# Engineering a nanobody against PhoU

The target is the bacterial phosphate-specific transport system accessory protein PhoU.

Target sequence: MRDAFHEDLDKISDSLVEMTRLVGSAMSRATTALLDSDLGLAEGVIENDVQIDAIRDDIDEMAVQLIAQQQPVATDLRIVVTALHMASSLERMGDLAEHVAKVARLRYPHKAVPPQANATIVEMAQIAERLVAQAGSIIAAKDVDGAEALHADDDEMDRLHRDMFVLLVDEGWEGGTESAIDVTLLARYFERFADHAVSVARQVAYLVTGEWEHKRRVGAPA

Starting nanobody, numbered sequentially rather than by an antibody scheme: QVQLQESGGGLVQAGGSLRLSCAGSGRFSGIISMAWFRQAPGKEREFVSSISLGGGITVYRDSVKGRFTIARDNAANAVYLQMNSLKPEDTAVYYCAAIDEEEPSAYWGQGTQVTVSS

Predicted structure:
């Protein structure tokens, strides 16, 4: 057993967990800025994105040092690559939170989300925040099967995304052109954020065991 | 940046057809959908139709559903709006828009006039 490899991988995993916390905080604050038209909060989210980038850079450096010093091969090298893919997804989730904050800033002092879309946006944001928190818990617990619990919320996010288009095409839409574009982008940002959170959680099985989730299951194809 | 140019507008009698084109140029890597909007004199600009670039999913304003068809040509960065059974109420300047995911914004064309006479 390579104890040094596992210790270094645990450091990378701890950084991934911290990344999920920062990304979750960014989306929560971006959503608040969006719904409350809070310019200062929106600008804070945009400015603080560098913290997420810094952790991503730290993970990249730890991975390079791990590879250079311990020369992992086969399964162990693929585990390190999986951790890098997870970090990339989390950085992209930070970018999506930043995009939400930028919509809030763009429309200040007016609210970007019209009354007709408000409930749907709130629900999408709540699901997004729950999913990233669950992804962080799954990484921290090394929970190889934890991603299965996320399917219901992922499906609900897809339904809410479709519901947004139902609102936009209705002849009773009163939000106007600007809000229609804003709501389209916001719904996309939340849905993409949720997709990345689920993908990160699914990769924990491989991060821990070196086997893809579907290959671990009895009777699964290849 | 993305640049959009509409064409195909004109004068047509009620019940007639027109085909609008929107040719895009520039960097399209962040564009997730393209759309048509229209603005009648004295009214606000309104959504008409959109198509996603990744999956070809189409969306139509209820008042044009069944009469208008949006299509895309990804190789040409172009979208088209086939407008059938035109009504005087469809008279407007039609605008093409490209919606950018990575720079939260929309790019707009200059518009093309559609006039439907009774």
């Amino acid at each position: 057993m390579r104890d040094a490899f596992h210790e270094d991988l645990d450091k990378i995993s701890d950084s991934l967990v911290e990344m999920t916390r920062l990304v979750g905080s960014a989306m929560s604050r971006a959503t608040t800025a969006l719904l409350d038209s809070d310019l200062g909060l929106a600008e804070g989210v945009i400015e603080n994105d560098v913290q997420i980038d810094a952790i991503r850079d730290d993970i990249d450096e730890m991975a390079v040092q791990l590879i250079a010093q311990q020369q992992p091969v086969a399964t162990d090298l693929r585990i390190v690559v999986t951790a890098l893919h997870m970090a990339s997804s989390l950085e992209r989730m930070g970018d999506l939170a930043e995009h939400v904050a930028k919509v809030a800033r763009l429309r200040y002092p007016h609210k970007a989300v019209p009354p007709q879309a408000n409930a749907t946006i709130v629900e999408m944001a709540q699901i997004a925040e729950r999913l990233v928190a669950q992804a962080g818990s799954i990484i921290a617990a090394k929970d190889v099967d934890g991603a299965e619990a996320l399917h219901a919320d992922d499906d609900e996010m897809d339904r809410l995304h479709r519901d947004m288009f139902v609102l936009l095409v209705d002849e009773g839409w009163e939000g106007g052109t600007e809000s229609a574009i804003d709501v389209t982008l916001l719904a996309r940002y939340f849905e993409r954020f949720a997709d990345h959170a689920v993908s990160v959680a699914r990769q924990v099985a491989y991060l821990v065991t070196g086997e893809w989730e579907h290959k671990r299951r009895v009777g699964a194809p290849a | 940046q993305v640049q959009l140019q509409e064409s195909g507008g004109g004068l047509v009698q009620a019940g007639g057809s027109l085909r609008l084109s929107c040719a895009g140029s520039g960097r399209f890597s962040g564009i997730i959908s393209m759309a048509w909007f229209r603005q009648a004199p004295g009214k606000e600009r309104e959504f008409v139709s959109s198509i996603s670039l990744g999956g070809g999913i189409t969306v139509y304003r209820d008042s044009v559903k069944g009469r208008f068809t949006i299509a895309r040509d990804n190789a040409a960065n172009a979208v088209y709006l086939q407008m059938n059974s035109l009504k005087p109420e469809d008279t407007a300047v039609y605008y093409c828009a490209a919606i950018d995911e990575e720079e939260p914004s929309a790019y707009w064309g200059q518009g093309t006039q559609v006039t439907v006479s009774s």

All structures and outcomes described here are computed predictions, and none has been measured in an experiment.

## CDR3 and the patch around target R188

Relative to the starting nanobody, our first working design, the variant E101R is predicted to bind far worse. E101, in the binder's CDR3 loop, forms a salt bridge with target R188, lies against target Y189 and shares a backbone hydrogen bond with it. With arginine there, no reliable binding pose emerges. The likely reason is that the charge reversal replaces attraction to R188 with repulsion.

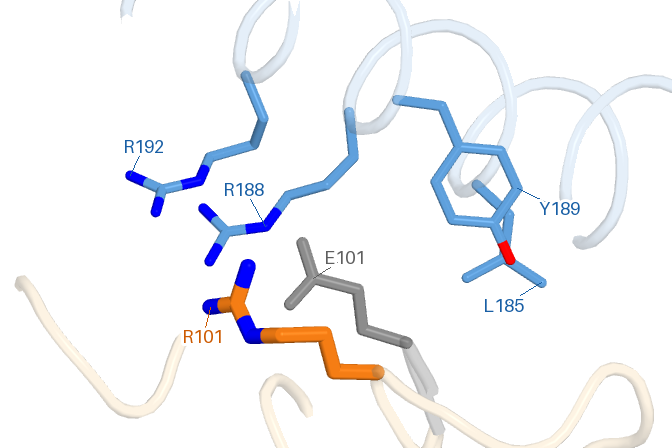
E101R laid onto the working design's pose, with the old side chain gray, the new one orange and target L185, R188, Y189 and R192 blue. Dashes in these pictures mark polar contacts in a single prediction; the text counts only contacts that most of the models share.

Under V59R, E101L and A106Q together, predicted binding is much worse. In the working design, V59 of CDR2 grazes target F165 and V169, and A106 of CDR3 rests on target I181. The variant puts larger polar side chains at both hydrophobic sites and removes the charge at 101. It cannot be placed with confidence, and any of the mutations could be responsible.

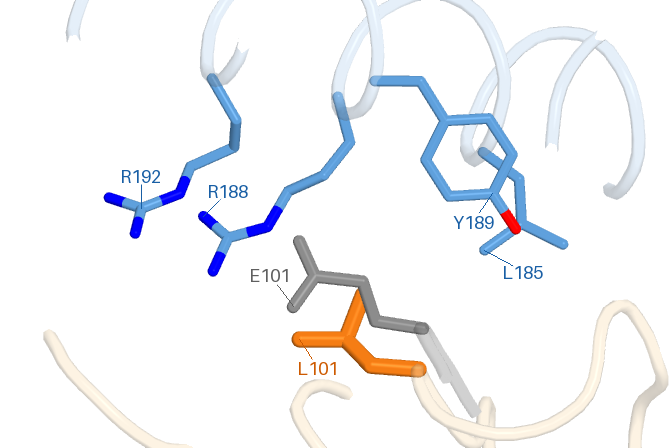
E101L laid onto the working design's pose, beside target L185, R188, Y189 and R192.

The binder next receives E101D, E102L and P104W, and the predicted outcome is a steep decline. Binder P104 nestles against target H99, K102, V103 and Y189, while E102 only brushes H99. Tryptophan may be too bulky for the proline's site, and aspartate shortens the reach toward target R188. With no dependable pose for the variant, these possibilities cannot be separated.

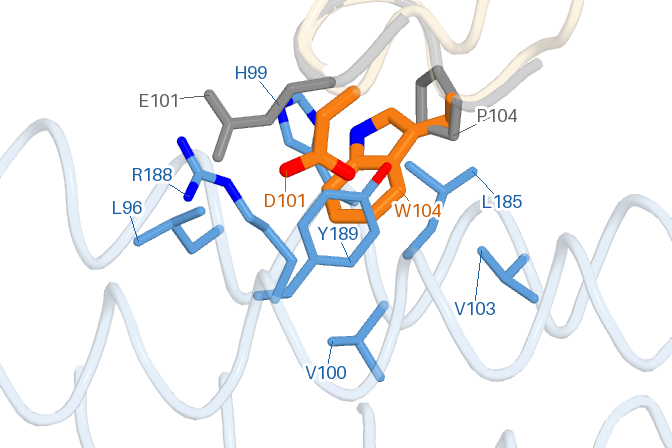
P104W and E101D superimposed on the working design's pose, with target L96, H99, V100, V103, L185, R188 and Y189.

## CDR3 along the target helices

Compared with the working design, I99T is expected to bind far worse. I99 of CDR3 sits against target L185, a pairing of aliphatic side chains. Threonine keeps the branched shape but is smaller and carries a hydroxyl, and the variant has no convincing pose. This single mutation suggests that the position needs hydrophobic bulk.

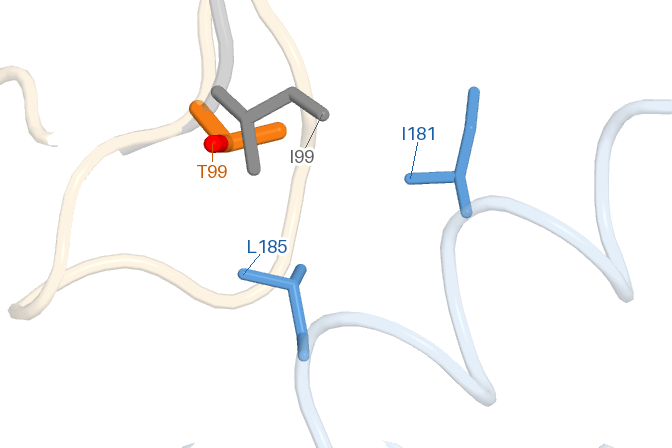
I99T beside target I181 and L185.

With F28M, S33N and S105T, binding is expected to be much weaker. Neither F28 nor S33, both in CDR1, touches the target consistently, and S105 of CDR3 only skims target L185. Those contacts do not explain why the variant lacks a reliable pose. An effect on loop shape is possible, but no single mutation can be blamed.

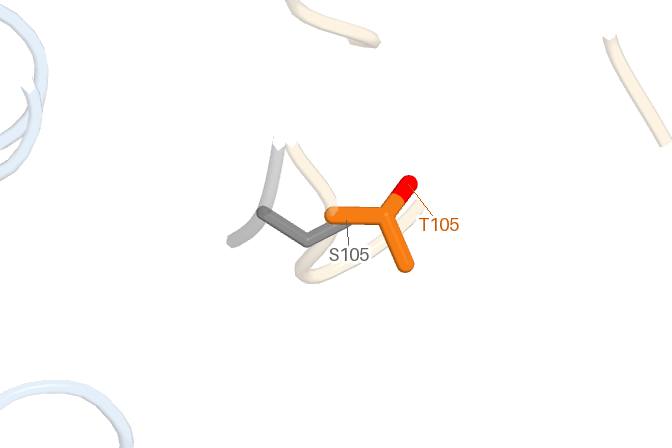
S105T laid onto the working design's pose, with no target residue near enough to draw.

Another change is made to CDR3, P104H, and the predicted outcome is a large improvement. Histidine keeps the proline's contacts with target V103 and Y189, trades target H99 and K102 for L185, and forms hydrogen bonds to target D182 and Y189. Binder I99 also gains a contact with target I181. A ring that can both pack and hydrogen-bond plausibly suits this partly polar site, though freeing the backbone from proline may also help. This variant becomes the working design.

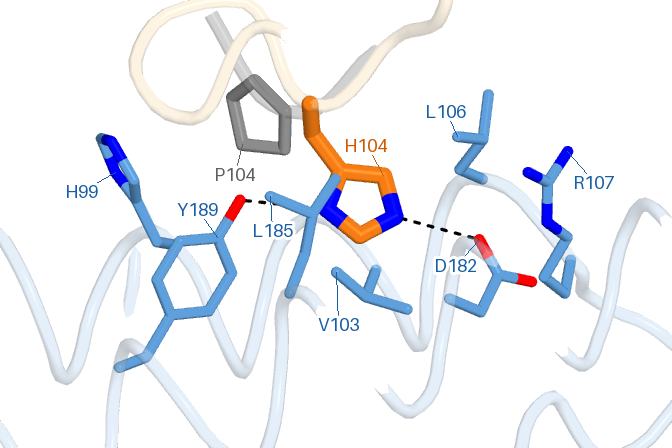
P104H among target H99, V103, L106, R107, D182, L185 and Y189.

Relative to this new working design, E102H is predicted to bind far worse. With P104H in place, binder E102 forms a salt bridge to target R92, whereas a largely neutral histidine merely grazes target H99. Binder H104 also shifts toward target H99 and K102, giving up its hydrogen bond to D182 and its packing against L185. The salt bridge may therefore help to position the loop.

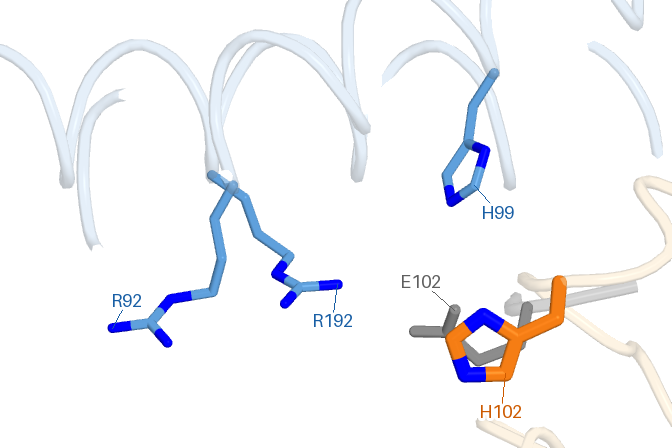
E102H with target R92, H99 and R192.

Under V59L, D100E and E101D, modelled binding is much worse. Each mutation is conservative and preserves its local contacts: binder residue 59 still meets target F165, residue 100 still skims target L185, and residue 101 keeps its salt bridges to target R188 and R192 and its backbone hydrogen bond to Y189. What disappears is the neighbouring bridge from binder E102 to target R92. Altered side-chain lengths may displace the loop, although the responsible mutation is not isolated.

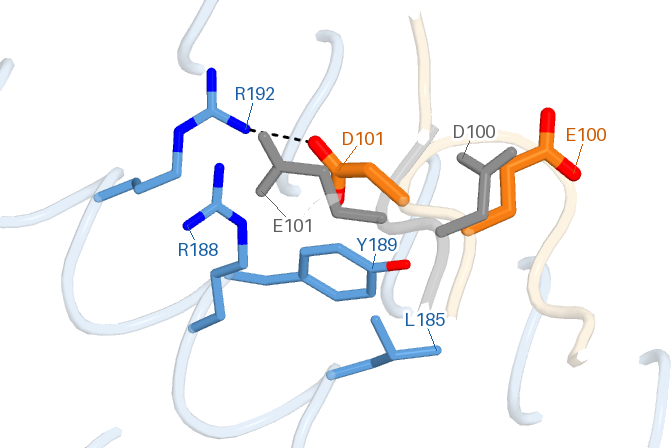
E101D and D100E near target L185, R188, Y189 and R192.

The mutation S105D is introduced, and the computed result is a sharp decline in binding. Where the binder's serine hardly reaches target L185, aspartate makes a new salt bridge with target R107. However, binder E102 loses target R92, and binder H104 leaves target V103 and D182 for H99 and K102. The new ion pair appears to pull the loop away from a more valuable set of interactions.

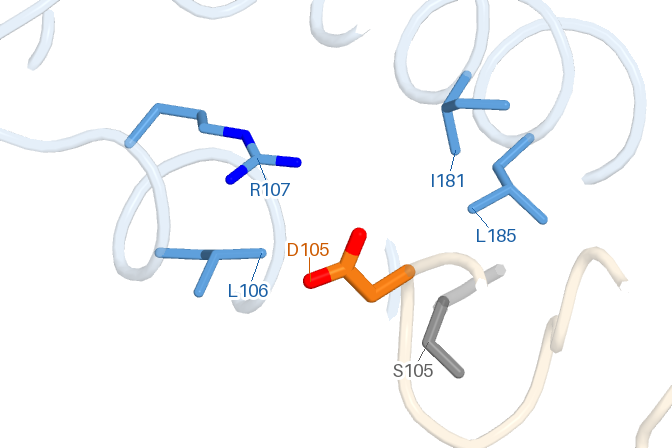
S105D with target L106, R107, I181 and L185.

## The CDR loops around target T184 to R188

Against the working design, a variant with I32V, E101D and H104N is expected to bind far worse. I32 of CDR1 leans on target R188, binder E101 pairs with target R188 and R192, and binder H104 packs and hydrogen-bonds around target Y189. All three side chains shrink, and no trustworthy pose remains. Lost reach is a reasonable explanation, but each mutation's share is unknown.

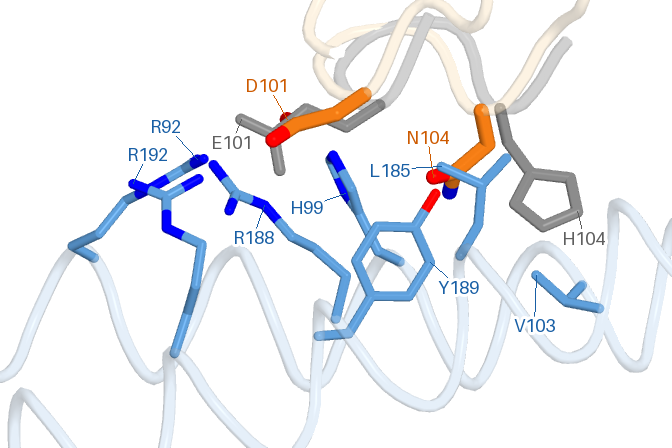
H104N and E101D overlaid on the working design's pose, with target R92, H99, V103, L185, R188, Y189 and R192.

Under I99S, binding is predicted to be much poorer. Binder I99 now lies against both target I181 and L185, and a small polar serine offers little to cover them. The variant cannot be placed reliably. Threonine and serine thus point to the same inference, that this patch calls for a substantial nonpolar side chain.

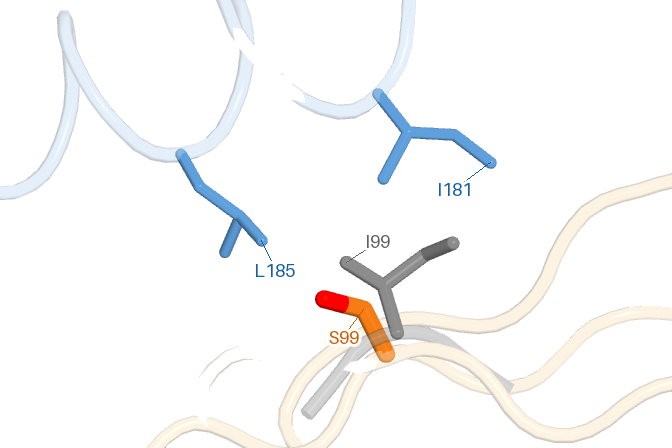
I99S laid onto the working design's pose, beside target I181 and L185.

A change is made to CDR1, I32F, and the predicted outcome is an improvement. Isoleucine packs only against target R188, while phenylalanine reaches target L185 as well. The broad ring probably covers more of the leucine and of the arginine's aliphatic stem, enough to outweigh a lost contact between binder I99 and target I181. I32F joins P104H in the working design.

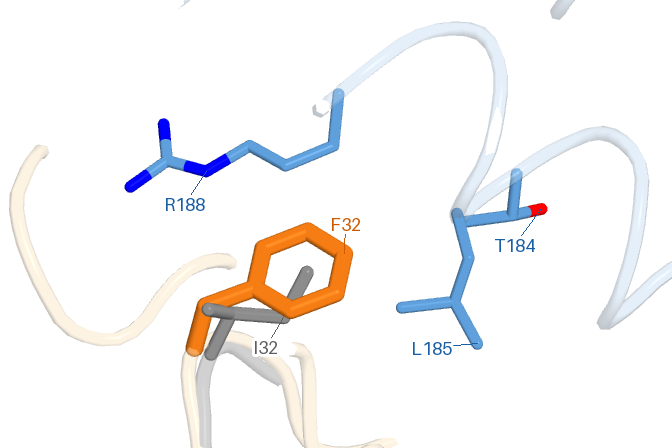
I32F with target T184, L185 and R188.

Relative to that design, the variant combining S33N, S52D and H104V is predicted to bind better. Neither serine has a steady target contact, but binder N33 now rests on target T184, and D52 of CDR2 lightly touches target R188. Valine gives up the histidine's hydrogen bonds and its packing against target L185 and Y189, settling on target H99, K102 and V103. Elsewhere, binder F37, F47 and I99 gain contacts with target A180, L168 and I181, respectively.

The histidine's hydrogen bonds are evidently dispensable in this setting, perhaps because packing improves across the interface. No mutation can be credited alone, and all three pass into the working design.

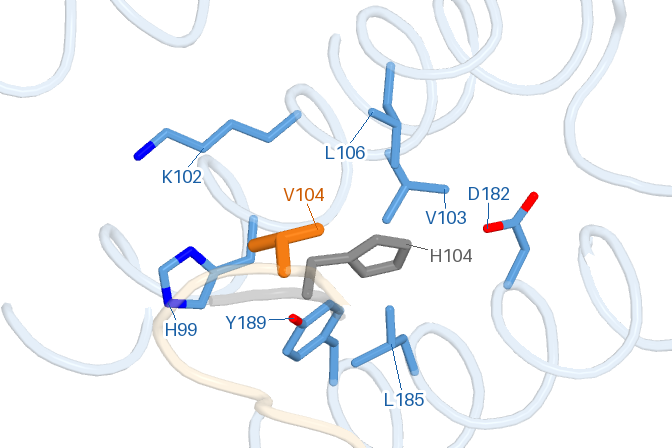
H104V among target H99, K102, V103, L106, D182, L185 and Y189.

With S105L, predicted binding is far worse. Binder S105 makes only glancing contact with target L185, so lost contacts do not account for the absence of a reliable pose. Since aspartate also fares badly here, the loop may need a small residue at this position to keep its shape.

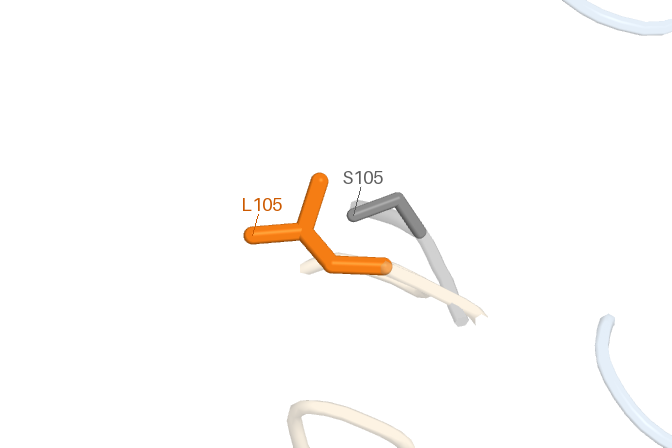
S105L superimposed on the working design's pose, with no target residue close enough to show.

The binder next receives G54D, and the expected outcome is essentially no change in binding. G54 of CDR2 has no lasting target contact, whereas aspartate forms a salt bridge with target R188. That arginine already pairs with binder E101, so a second partner may add too little to repay the cost of shedding water. The mutation is not carried forward.

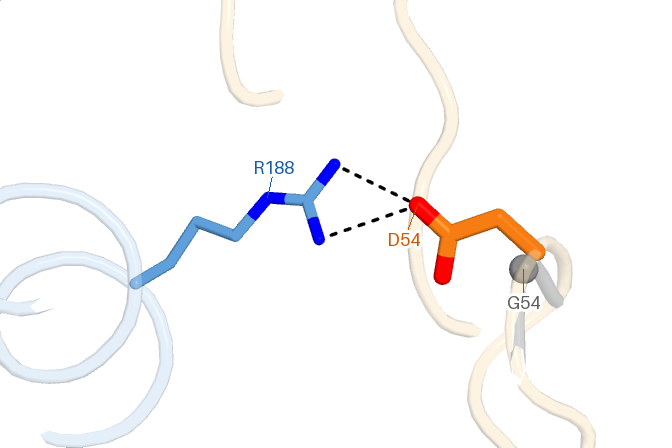
G54D beside target R188.

Compared with the working design, the variant carrying F32Q, V59L and E102N is predicted to bind far worse. Binder F32 now covers target T184, L185 and R188, and glutamine holds none of them. Asparagine at 102 loses the bridge to target R92 and only brushes target H99. Binder L59 adds target V169 to its contact with F165, and binder E101 gains target L185, but binder N33 loses target T184 and binder F47 loses target L168 and V169. The missing ring and charge are plausible causes, though this variant isolates neither.

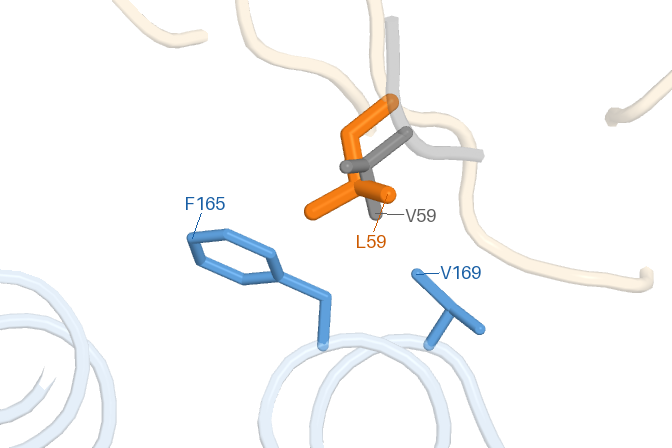
V59L with target F165 and V169.

Under F32M alone, computed binding is much worse. Methionine keeps the contact with target R188 but not those with T184 and L185, and binder N33 and I99 both lose target T184. Hydrophobicity alone seems insufficient: like isoleucine, methionine covers less of this surface than the flat aromatic ring. The working design keeps F32.

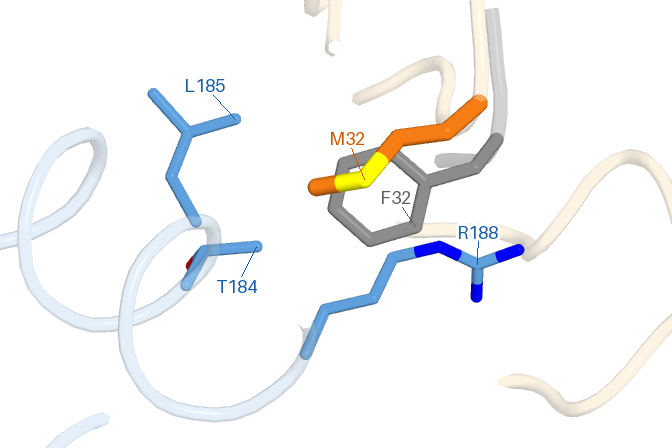
F32M with target T184, L185 and R188.

## The complete interface

The best design overall carries I32F, S33N, S52D and P104V, the last reached by way of histidine. It is predicted to bind far better than the starting nanobody, and its interface is modelled with confidence.

Final sequence: QVQLQESGGGLVQAGGSLRLSCAGSGRFSGIFNMAWFRQAPGKEREFVSSIDLGGGITVYRDSVKGRFTIARDNAANAVYLQMNSLKPEDTAVYYCAAIDEEEVSAYWGQGTQVTVSS

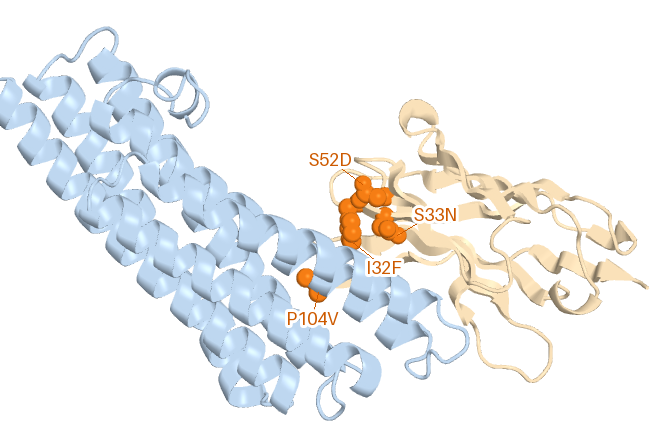
The final complex, with the target pale blue, the binder pale orange and the side chains that differ from the start as orange spheres.

## What PhoU wants from a binder

The predictions favor nonpolar cover for the target surface formed by I181, T184, L185 and the stem of R188. On the binder, this means an aromatic ring at 32 and a substantial aliphatic side chain at 99, with N33 and A106 alongside. They also favor glutamates at binder positions 101 and 102, facing target R188 and R92. Position 104 accepts either histidine or, in the company of N33 and D52, a valine that packs against target H99, K102 and V103.

The binder's framework supplies much of the remaining interface, although no variant tests it. F37, R45 and W108 gather around target T177, F47 meets target L168 and V169, and R61, D62 and S63 engage the target stretch from V169 to E171.

The predictions disfavor a positive charge at binder position 101, loss of the acid at 102, small polar residues at 99, flexible replacements for the ring at 32 and larger side chains at 105. An added salt bridge is no guarantee of stronger predicted binding, so each new contact should be weighed against what it displaces.